The binder covers a mostly helical patch on the death domain of human interleukin-1 receptor-associated kinase-like 2, where a tryptophan and other hydrophobic side chains lie among charged ones. All structures and binding outcomes here come from computation rather than measurement.

The target sequence is: LDDLCRNMDALSEWDWMEFASYVITDLTQLRKIKSMERVQGVSITRELLWWWGMRQATVQQLVDLLCRLELYRAAQIILNWK

The starting antibody Fv, our first baseline, is: VH: QVQLQESGPGLVKPSETLSLTCTVSGFSVGDYFWHWVRQAPGKGLEWLGVIYANLYTEYNTPFTSRLTISVDTSKNQFSLKLSSVTAADTAVYYCARGFAGRLDHWGQGTLVTVSS VL: EIVLTQSPDFQSVTPKEKVTITCRASQSVSDALHWYQQKPDQSPKLLIKHATTLVSGIPSRFSGSGSGTDFTLTINSLEAEDAATYYCQQRGKFPTTFGQGTKLEIK

Structure prediction before any mutation:
């Protein structure tokens, strides 16, 4: 998980937002998560995935979304979890 | 084949609001990211803004106070409103589908002239 | 914001020649650079994604190279239908920006 969050936190702001827009519809919560980017020790990807996991997202849904958006490095990190 | 079509008035008076609609066919407007790009006569492309699948919007810096992009899912359309226009806003306006960092489908464009 | 500077602005070319267009970014955009073709009186069309990947349906005479700040679009054997204006676009950093364009005309 740490490797995934590190990889996705390094995405362009643009690529991260495309991904996030399929994950979260509560824009107040999204703005809150984005505001934490500058906080030391915080991964905005970890916060987003935690929120999404509480809404019963599956690992397969995550892999499928990453592949659809052509975020293949991130998808491969998950597939290596075996 | 193009499945996006811009529509709206071709002439707008200075200080008024430019309003355009893009009608999307073959795809749900809720499944992709929708952009507006314009091109002044004889000039290059200028990105205006995007609306994401969750309706979050981002606007290019010069337009943040004047630009609104919105979606009407019932009509499968998205729209642009640009307030307080001047002659500098005369351009061909394109709607485009964004996905995976790029604009992969474009409308044919509509010329909007700002003139008295 | 990241400025993309294309070279040349304009080129008059002979069919069958190799044509090279460059795009230079003011900051690194990694491989988040795309190329578009805009024929006269038409909307832009995506040619190359992620600096080097040819989009399905685009002729193999088109290719892209580069990473970081220096990018090149190459047309190996120019055809008359390739007369157009070519734009690079970056999505490495907000806001997305386009180069000023390179216009190709046939001699």
């Amino acid at each position: 998980l740490d490797d995934l969050c590190r990889n996705m936190d390094a995405l362009s702001e643009w690529d991260w937002m495309e991904f996030a827009s399929y994950v979260i519809t509560d824009l107040t919560q999204l703005r809150k998560i984005k505001s934490m980017e500058r906080v030391q020790g915080v991964s905005i990807t970890r916060e987003l995935l935690w929120w999404w996991g509480m809404r019963q997202a599956t690992v397969q849904q995550l892999v499928d979304l990453l592949c659809r958006l052509e975020l293949y490095r991130a998808a491969q990190i998950i597939l290596n979890w075996k | 084949q193009v499945q996006l079509q811009e529509s709206g008035p071709g002439l707008v008076k200075p200080s008024e609001t430019l309003s355009l609609t893009c009608t999307v066919s073959g795809f749900s407007v809720g499944d992709y990211f929708w952009h507006w790009v314009r091109q002044a006569p004889g000039k290059g492309l200028e990105w205006l803004g995007v609306i994401y699948a969750n309706l979050y919007t981002e606007y290019n810096t010069p337009f943040t106070s004047r630009l609104t992009i919105s979606v009407d899912t019932s009509k499968n359309q998205f729209s642009l409103k640009l307030s307080s226009v001047t002659a500098a806003d005369t351009a061909v306006y394109y709607c485009a589908r964004g996905f995976a960092g790029r604009l992969d489908h474009w409308g044919q464009g509509t010329l909007v002239t700002v003139s008295s | 914001e990241i400025v993309l500077t294309q070279s040349p602005d304009f080129q008059s070319v002979t069919p069958k020649e190799k044509v090279t267009i460059t795009c230079r970014a003011s900051q690194s955009v990694s491989d988040a650079l795309h190329w578009y073709q805009q024929k006269p009186d038409q909307s832009p069309k995506l040619l190359i994604k992620h600096a080097t990947t040819l989009v399905s349906g685009i002729p193999s005479r088109f290719s892209g190279s580069g990473s970081g700040t220096d990018f090149t679009l190459t047309i190996n054997s120019l055809e008359a239908e390739d007369a157009a204006t070519y734009y690079c676009q970056q999505r490495g950093k907000f806001p997305t920006t386009f180069g000023q364009g390179t216009k190709l005309e046939i001699k």

Numbering runs sequentially along each chain, without an antibody scheme. Binder residues are marked heavy-chain or light-chain, and unmarked residues are the target's. At the start, both chains surround W14, heavy-chain CDR2 covers M17, S21 and L27, and heavy-chain CDR3 meets E18 and the stretch from R68 to E70.

What does light-chain T96S, in CDR3, do? Predicted binding is about the same. Serine lacks threonine's methyl group but still rests against W14, although the neighboring contacts rearrange.

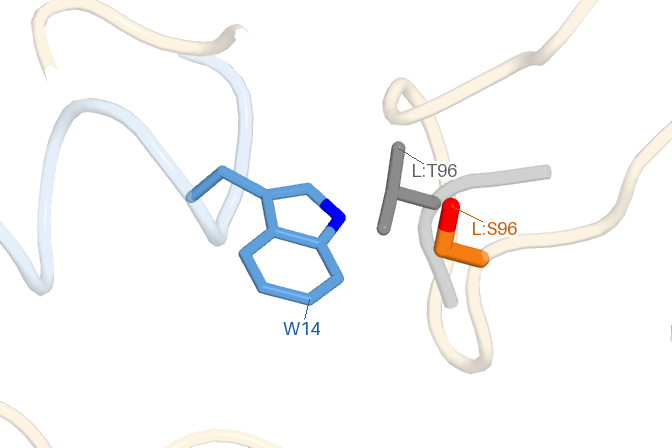
Light-chain T96S beside target W14, with the old side chain gray, the new one orange and the target blue. Only one of the repeated predictions is pictured each time, with dashes for its possible hydrogen bonds; a bond that most other predictions lack is treated as absent in the text.

How do the CDR3 replacements heavy-chain A100M/light-chain R91V fare? They are predicted to weaken binding greatly. Where alanine touches E70, methionine reaches D15, E18, L69 and L71. Valine keeps W14 but loses arginine's bonds to S12 and E18. Crowding by methionine or a poor fit of branched valine could be responsible.

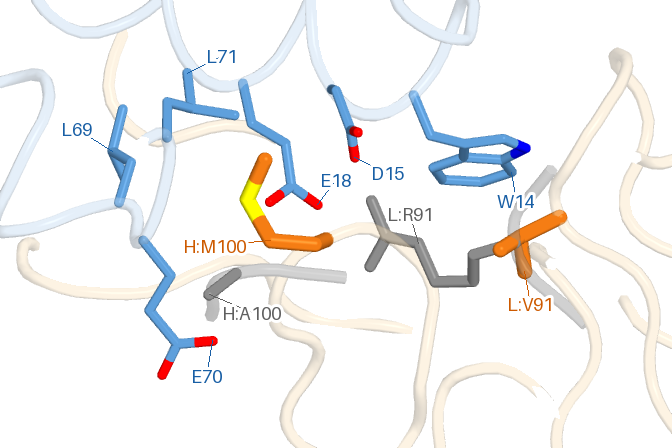
Heavy-chain A100M/light-chain R91V with target W14, D15, E18, L69 and E70.

What about heavy-chain Y52F/Y56N, in CDR2? The prediction is level. Phenylalanine keeps M17, E18 and S21 and adds W14, suggesting the hydroxyl is dispensable. Asparagine retains L27 but trades packing against M17, L30 and R31 for a hydrogen bond to R31.

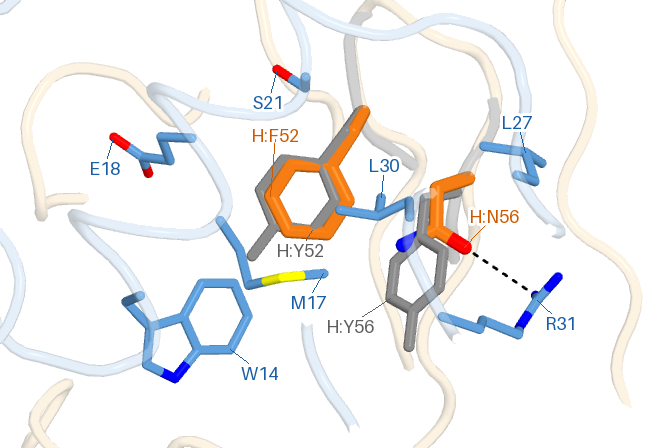
Heavy-chain Y52F/Y56N with target M17, E18, S21, L27 and R31.

Where does heavy-chain F99M/light-chain G92L, in the CDR3 loops, land? Far behind in the prediction. Methionine preserves the contacts with R68 and L69, and leucine, like glycine, only grazes the target. Heavy-chain Y52 loses M17 and E18, which may matter, but neither replacement can be singled out.

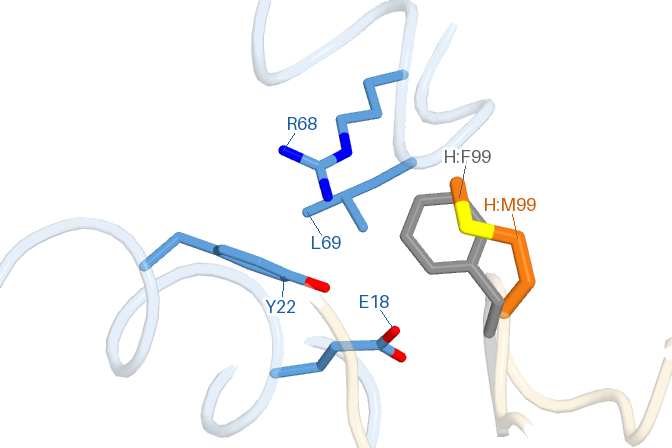
Heavy-chain F99M with target E18, Y22, R68 and L69.

Does heavy-chain D31I, in CDR1, make a difference? Hardly any, by the calculation. The backbone hydrogen bond to R68 goes, while the one to Y22 stays, as a backbone bond needs no acidic side chain.

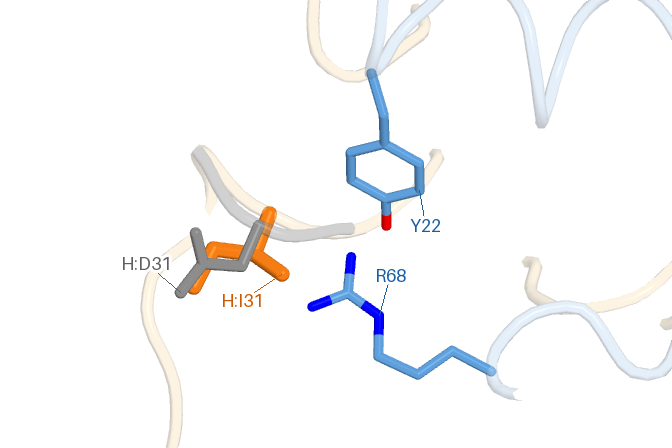
Heavy-chain D31I beside target Y22 and R68.

What follows from heavy-chain A53P/light-chain G92Y? A slight predicted gain, and the pair joins the baseline. Proline keeps alanine's contact with Y22 and may stiffen CDR2. Where glycine merely brushes S12, tyrosine lies against it and forms a backbone hydrogen bond with E13. Light-chain K93 also engages E13 and W14. Either replacement could account for the gain.

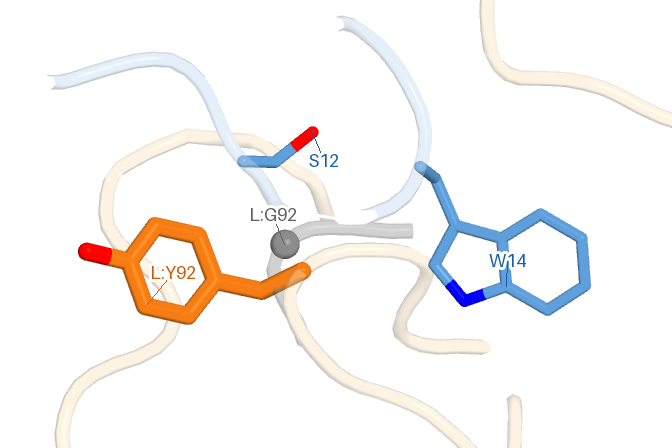
Light-chain G92Y beside target S12 and W14.

How does light-chain R91M compare? It is predicted to strengthen binding and is carried forward. Methionine keeps the W14 contact while giving up the E18 salt bridge, and light-chain K49 loses its bridge to E70. A flexible, uncharged chain may suit the tryptophan's surroundings by avoiding the cost of burying a charge. The earlier valine is also uncharged, but it is shorter and comes with a second replacement.

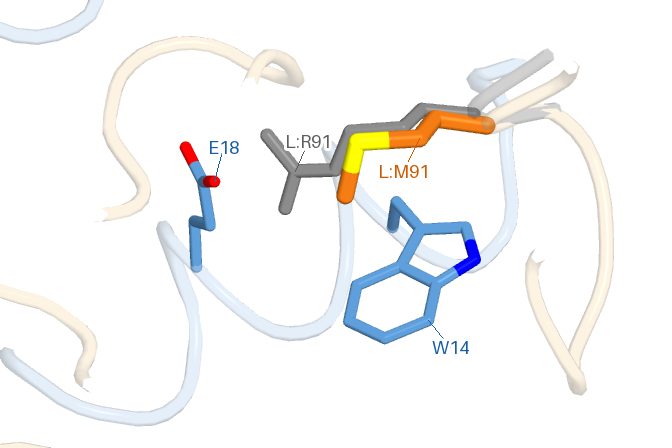
Light-chain R91M beside target W14 and E18.

What happens with light-chain F94S/T96S? Computed binding holds steady. Both CDR3 serines still touch W14. Phenylalanine's packing against E13 and M17 disappears, but the backbone hydrogen bond to E13 survives, so the ring appears dispensable.

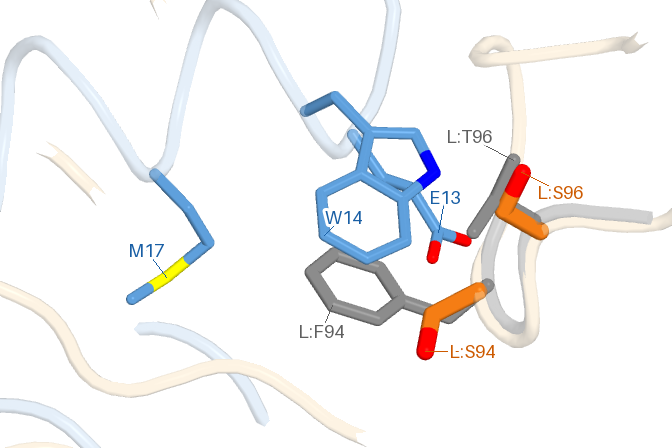
Light-chain F94S/T96S with target E13, W14 and M17.

And light-chain F94N/T96S? This variant is slightly disfavored by the calculation. Its local contacts match those of the two serines, but heavy-chain F33 loses Y22 and L69, and heavy-chain F99 loses L69. Other contacts form, leaving the cause uncertain.

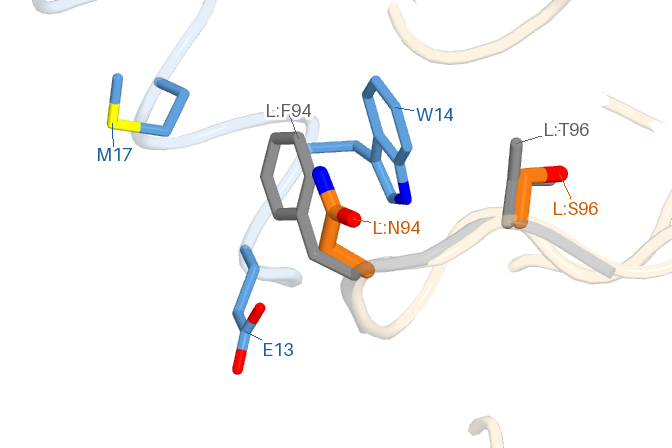
Light-chain F94N/T96S with target E13, W14 and M17.

What comes of light-chain K93I/F94M? No appreciable predicted change. Isoleucine removes a positive charge near R38 but also the packing against E13, effects that might cancel. Methionine reproduces phenylalanine's contacts.

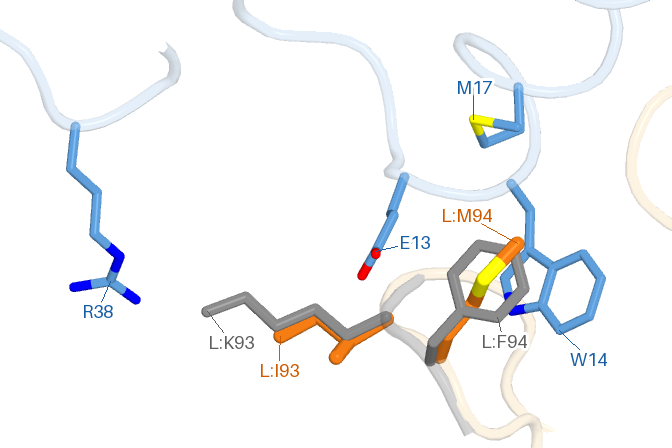
Light-chain K93I/F94M with target E13, W14, M17 and R38.

How does light-chain Y92S/T96S do? It roughly ties with the baseline in the prediction. Tyrosine's contact with S12 is lost, while the backbone bond to E13 and the packing against W14 remain. New polar contacts, including a salt bridge from light-chain K93 to E13, may compensate.

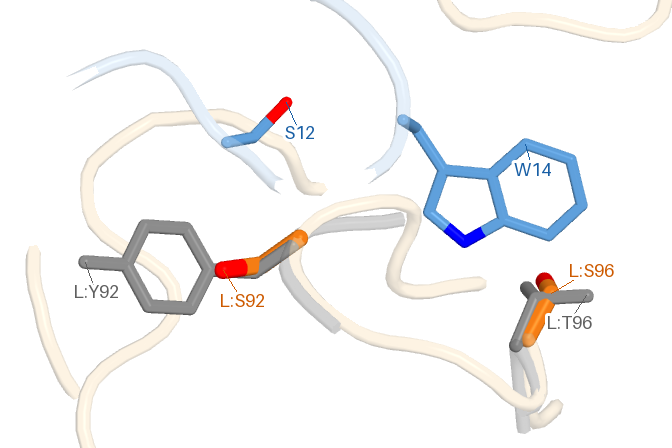
Light-chain Y92S/T96S beside target S12 and W14.

What is the effect of heavy-chain Y52H/L55W, in CDR2? The pair is predicted to destabilize the complex slightly. Smaller, more polar histidine exchanges tyrosine's packing against M17, E18 and S21 for a hydrogen bond to S21. Tryptophan finds no lasting contact where leucine skims L27. Reduced packing is a plausible cause.

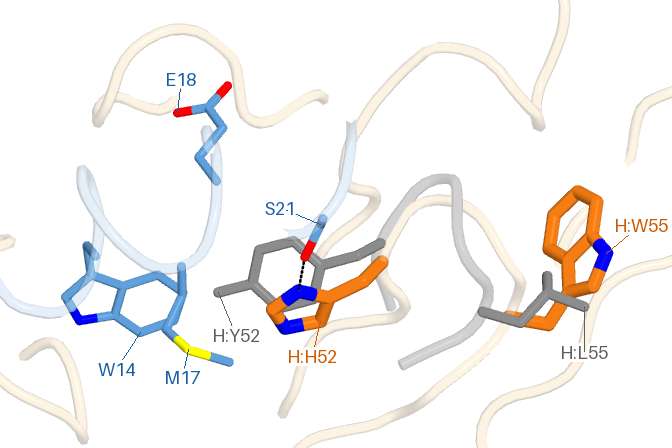
Heavy-chain Y52H/L55W with target W14, M17, E18 and S21.

What does the larger ring of light-chain F94W bring? Much the same predicted binding. Tryptophan keeps W14 and the backbone bond to E13 but no longer packs against E13 or M17, again suggesting that this packing matters little.

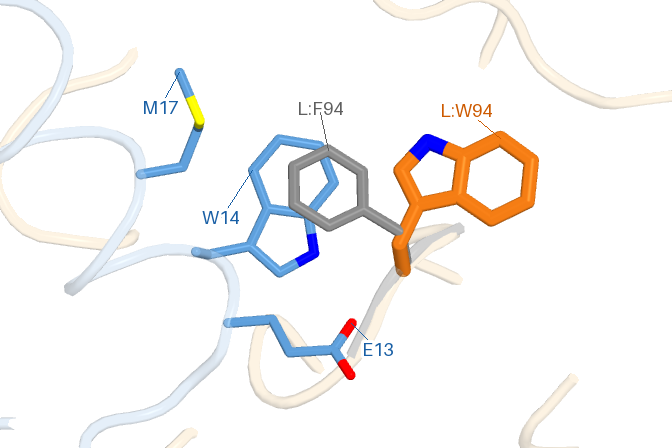
Light-chain F94W with target E13, W14 and M17.

Where does heavy-chain Y32E/light-chain K93W come out? Behind in the prediction. In CDR1, glutamate turns a marginal contact with R68 into a salt bridge, while tryptophan keeps lysine's contacts with E13 and W14. However, heavy-chain D31 and F99 both lose R68, and the latter also loses L69. The new bridge may displace more than it supplies, though tryptophan could share the blame.

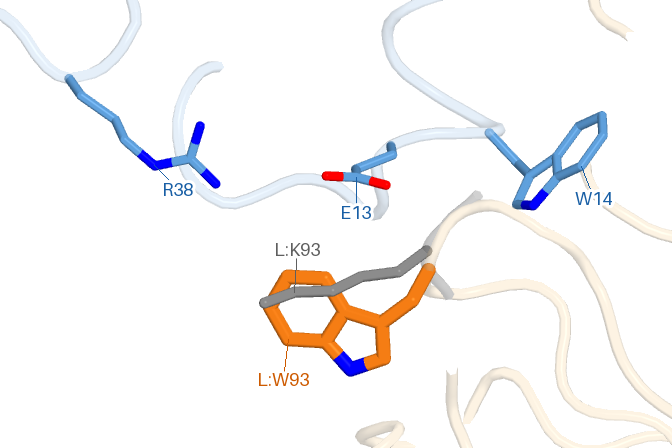
Light-chain K93W with target E13, W14 and R38.

What about light-chain F94N alone? The calculation finds little difference. Asparagine retains W14 and the backbone bond to E13, shedding the ring's other contacts. Heavy-chain F33 and F99 lose the same contacts as with light-chain F94N/T96S, so those losses alone do not explain that pair's slight setback.

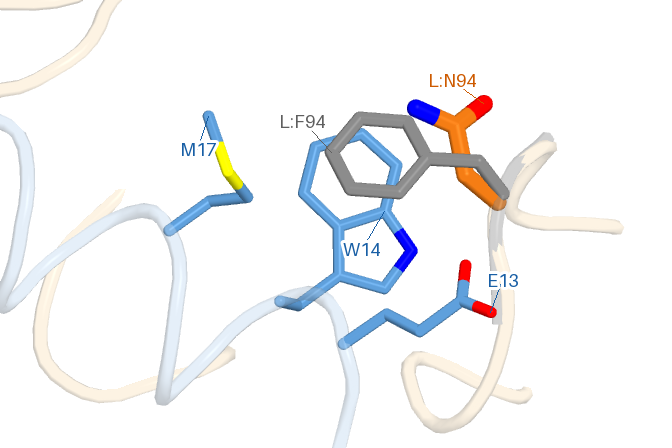
Light-chain F94N with target E13, W14 and M17.

How does heavy-chain Y52H/light-chain F94Y fare? It stays even in the prediction. Histidine loses E18 and hydrogen-bonds to S21, but this time still packs against M17 and S21, perhaps explaining why it is tolerated. The new tyrosine keeps only the backbone bond to E13.

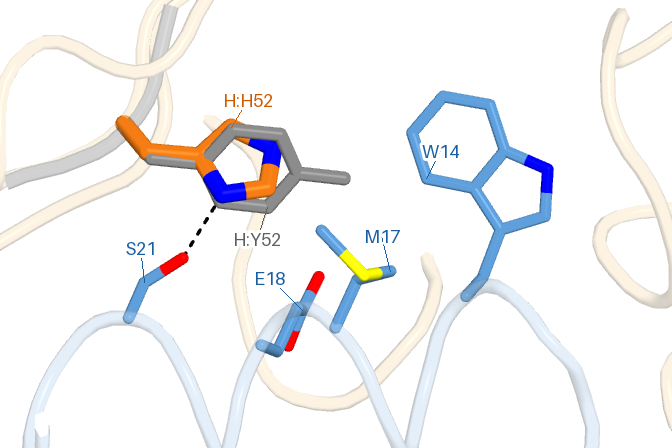
Heavy-chain Y52H with target W14, M17, E18 and S21.

And heavy-chain Y52F/light-chain F94P? The result is a predicted loss. Phenylalanine preserves tyrosine's contacts. Proline touches E13 and W14 but has no amide hydrogen to donate, and the backbone bond to E13 vanishes, along with that from light-chain K93 to W14. Proline is the likelier cause, although it is not tested alone.

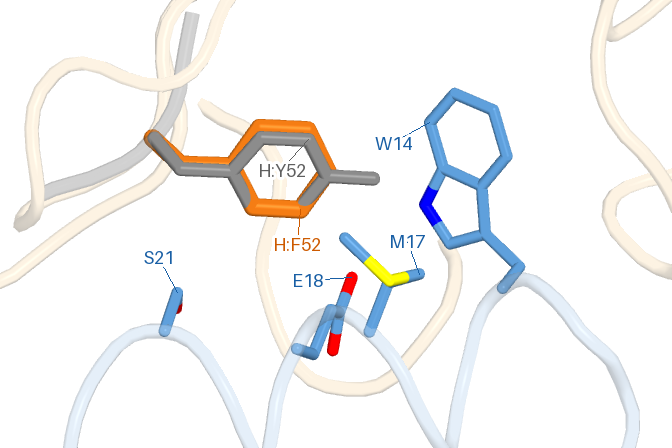
Heavy-chain Y52F with target W14, M17, E18 and S21.

What does heavy-chain F33P/light-chain F94N do? It is predicted to stabilize the complex and becomes the baseline. In CDR1, proline keeps E18 but gives up Y22 and L69, and heavy-chain F99 leaves R68 and L69. Asparagine holds W14 and the E13 backbone bond, while light-chain K93 gains a salt bridge to E13. Since asparagine alone changes little, proline seems responsible, at least in this pairing. The contacts explain this poorly, and a more favorable loop shape is one possibility.

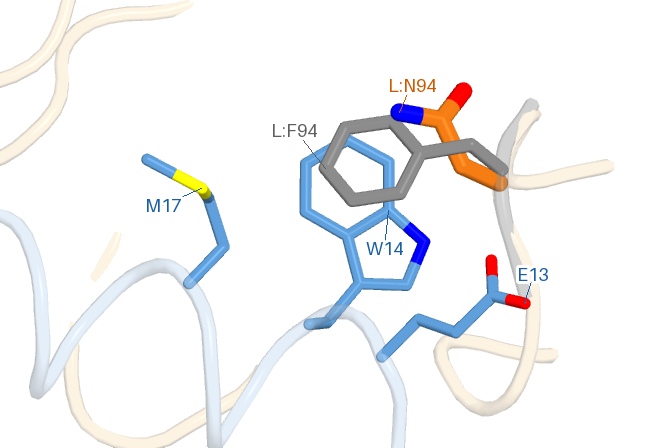
Light-chain F94N beside target E13, W14 and M17.

What happens with heavy-chain E58G/light-chain A32S? Predicted binding barely moves, and the baseline stands. Both sites are peripheral: glycine removes faint CDR2 contacts with W14 and M17, and the CDR1 serine just reaches S12, where alanine has no steady contact.

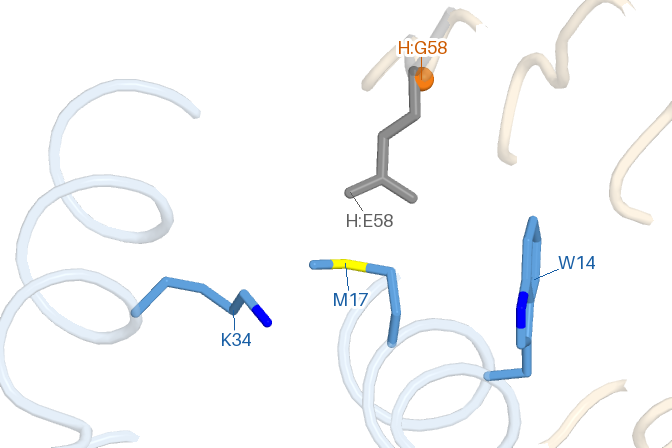
Heavy-chain E58G with target W14, M17 and K34.

The best design combines heavy-chain F33P/A53P with light-chain R91M/G92Y/F94N. It comes out far ahead of the start in the prediction, with a confidently modelled interface.

Its sequence is: VH: QVQLQESGPGLVKPSETLSLTCTVSGFSVGDYPWHWVRQAPGKGLEWLGVIYPNLYTEYNTPFTSRLTISVDTSKNQFSLKLSSVTAADTAVYYCARGFAGRLDHWGQGTLVTVSS VL: EIVLTQSPDFQSVTPKEKVTITCRASQSVSDALHWYQQKPDQSPKLLIKHATTLVSGIPSRFSGSGSGTDFTLTINSLEAEDAATYYCQQMYKNPTTFGQGTKLEIK

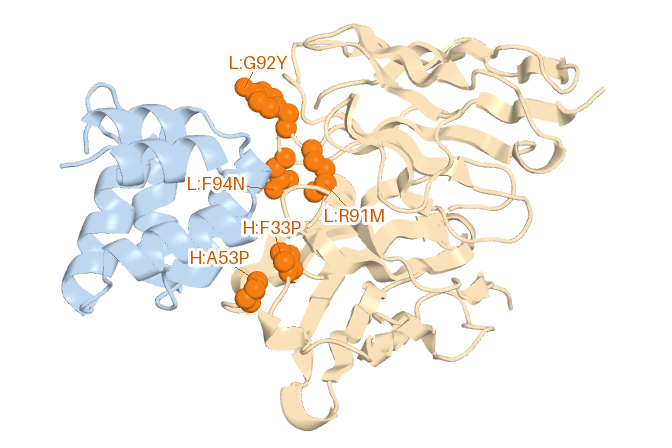
The final complex, with the target pale blue, the binder pale orange and side chains that differ from the start as orange spheres.

What, then, does this target want? The predictions favor a largely hydrophobic enclosure for W14, built from heavy-chain H35, W47 and V50 and light-chain M91 and T96, with methionine preferred to arginine. Beside it, light-chain positions 92 to 94 supply backbone hydrogen bonds to E13 and W14. Their side chains can vary considerably, although proline at light-chain 94 looks best avoided.

On the heavy-chain side, the calculation favors an aromatic ring at 52 against M17 and S21, and prolines at 33 and 53 in the combinations tested. Heavy-chain N54 and Y56 cover L27, the small heavy-chain A100 and G101 offer their backbones to E18, and heavy-chain R102 pairs its positive charge with E70. The clearest things to avoid are heavy-chain A100M/light-chain R91V and heavy-chain F99M/light-chain G92L. An added salt bridge or a bulkier side chain is no guarantee of a predicted gain, and fitting around W14 while preserving the backbone bonds appears to matter more.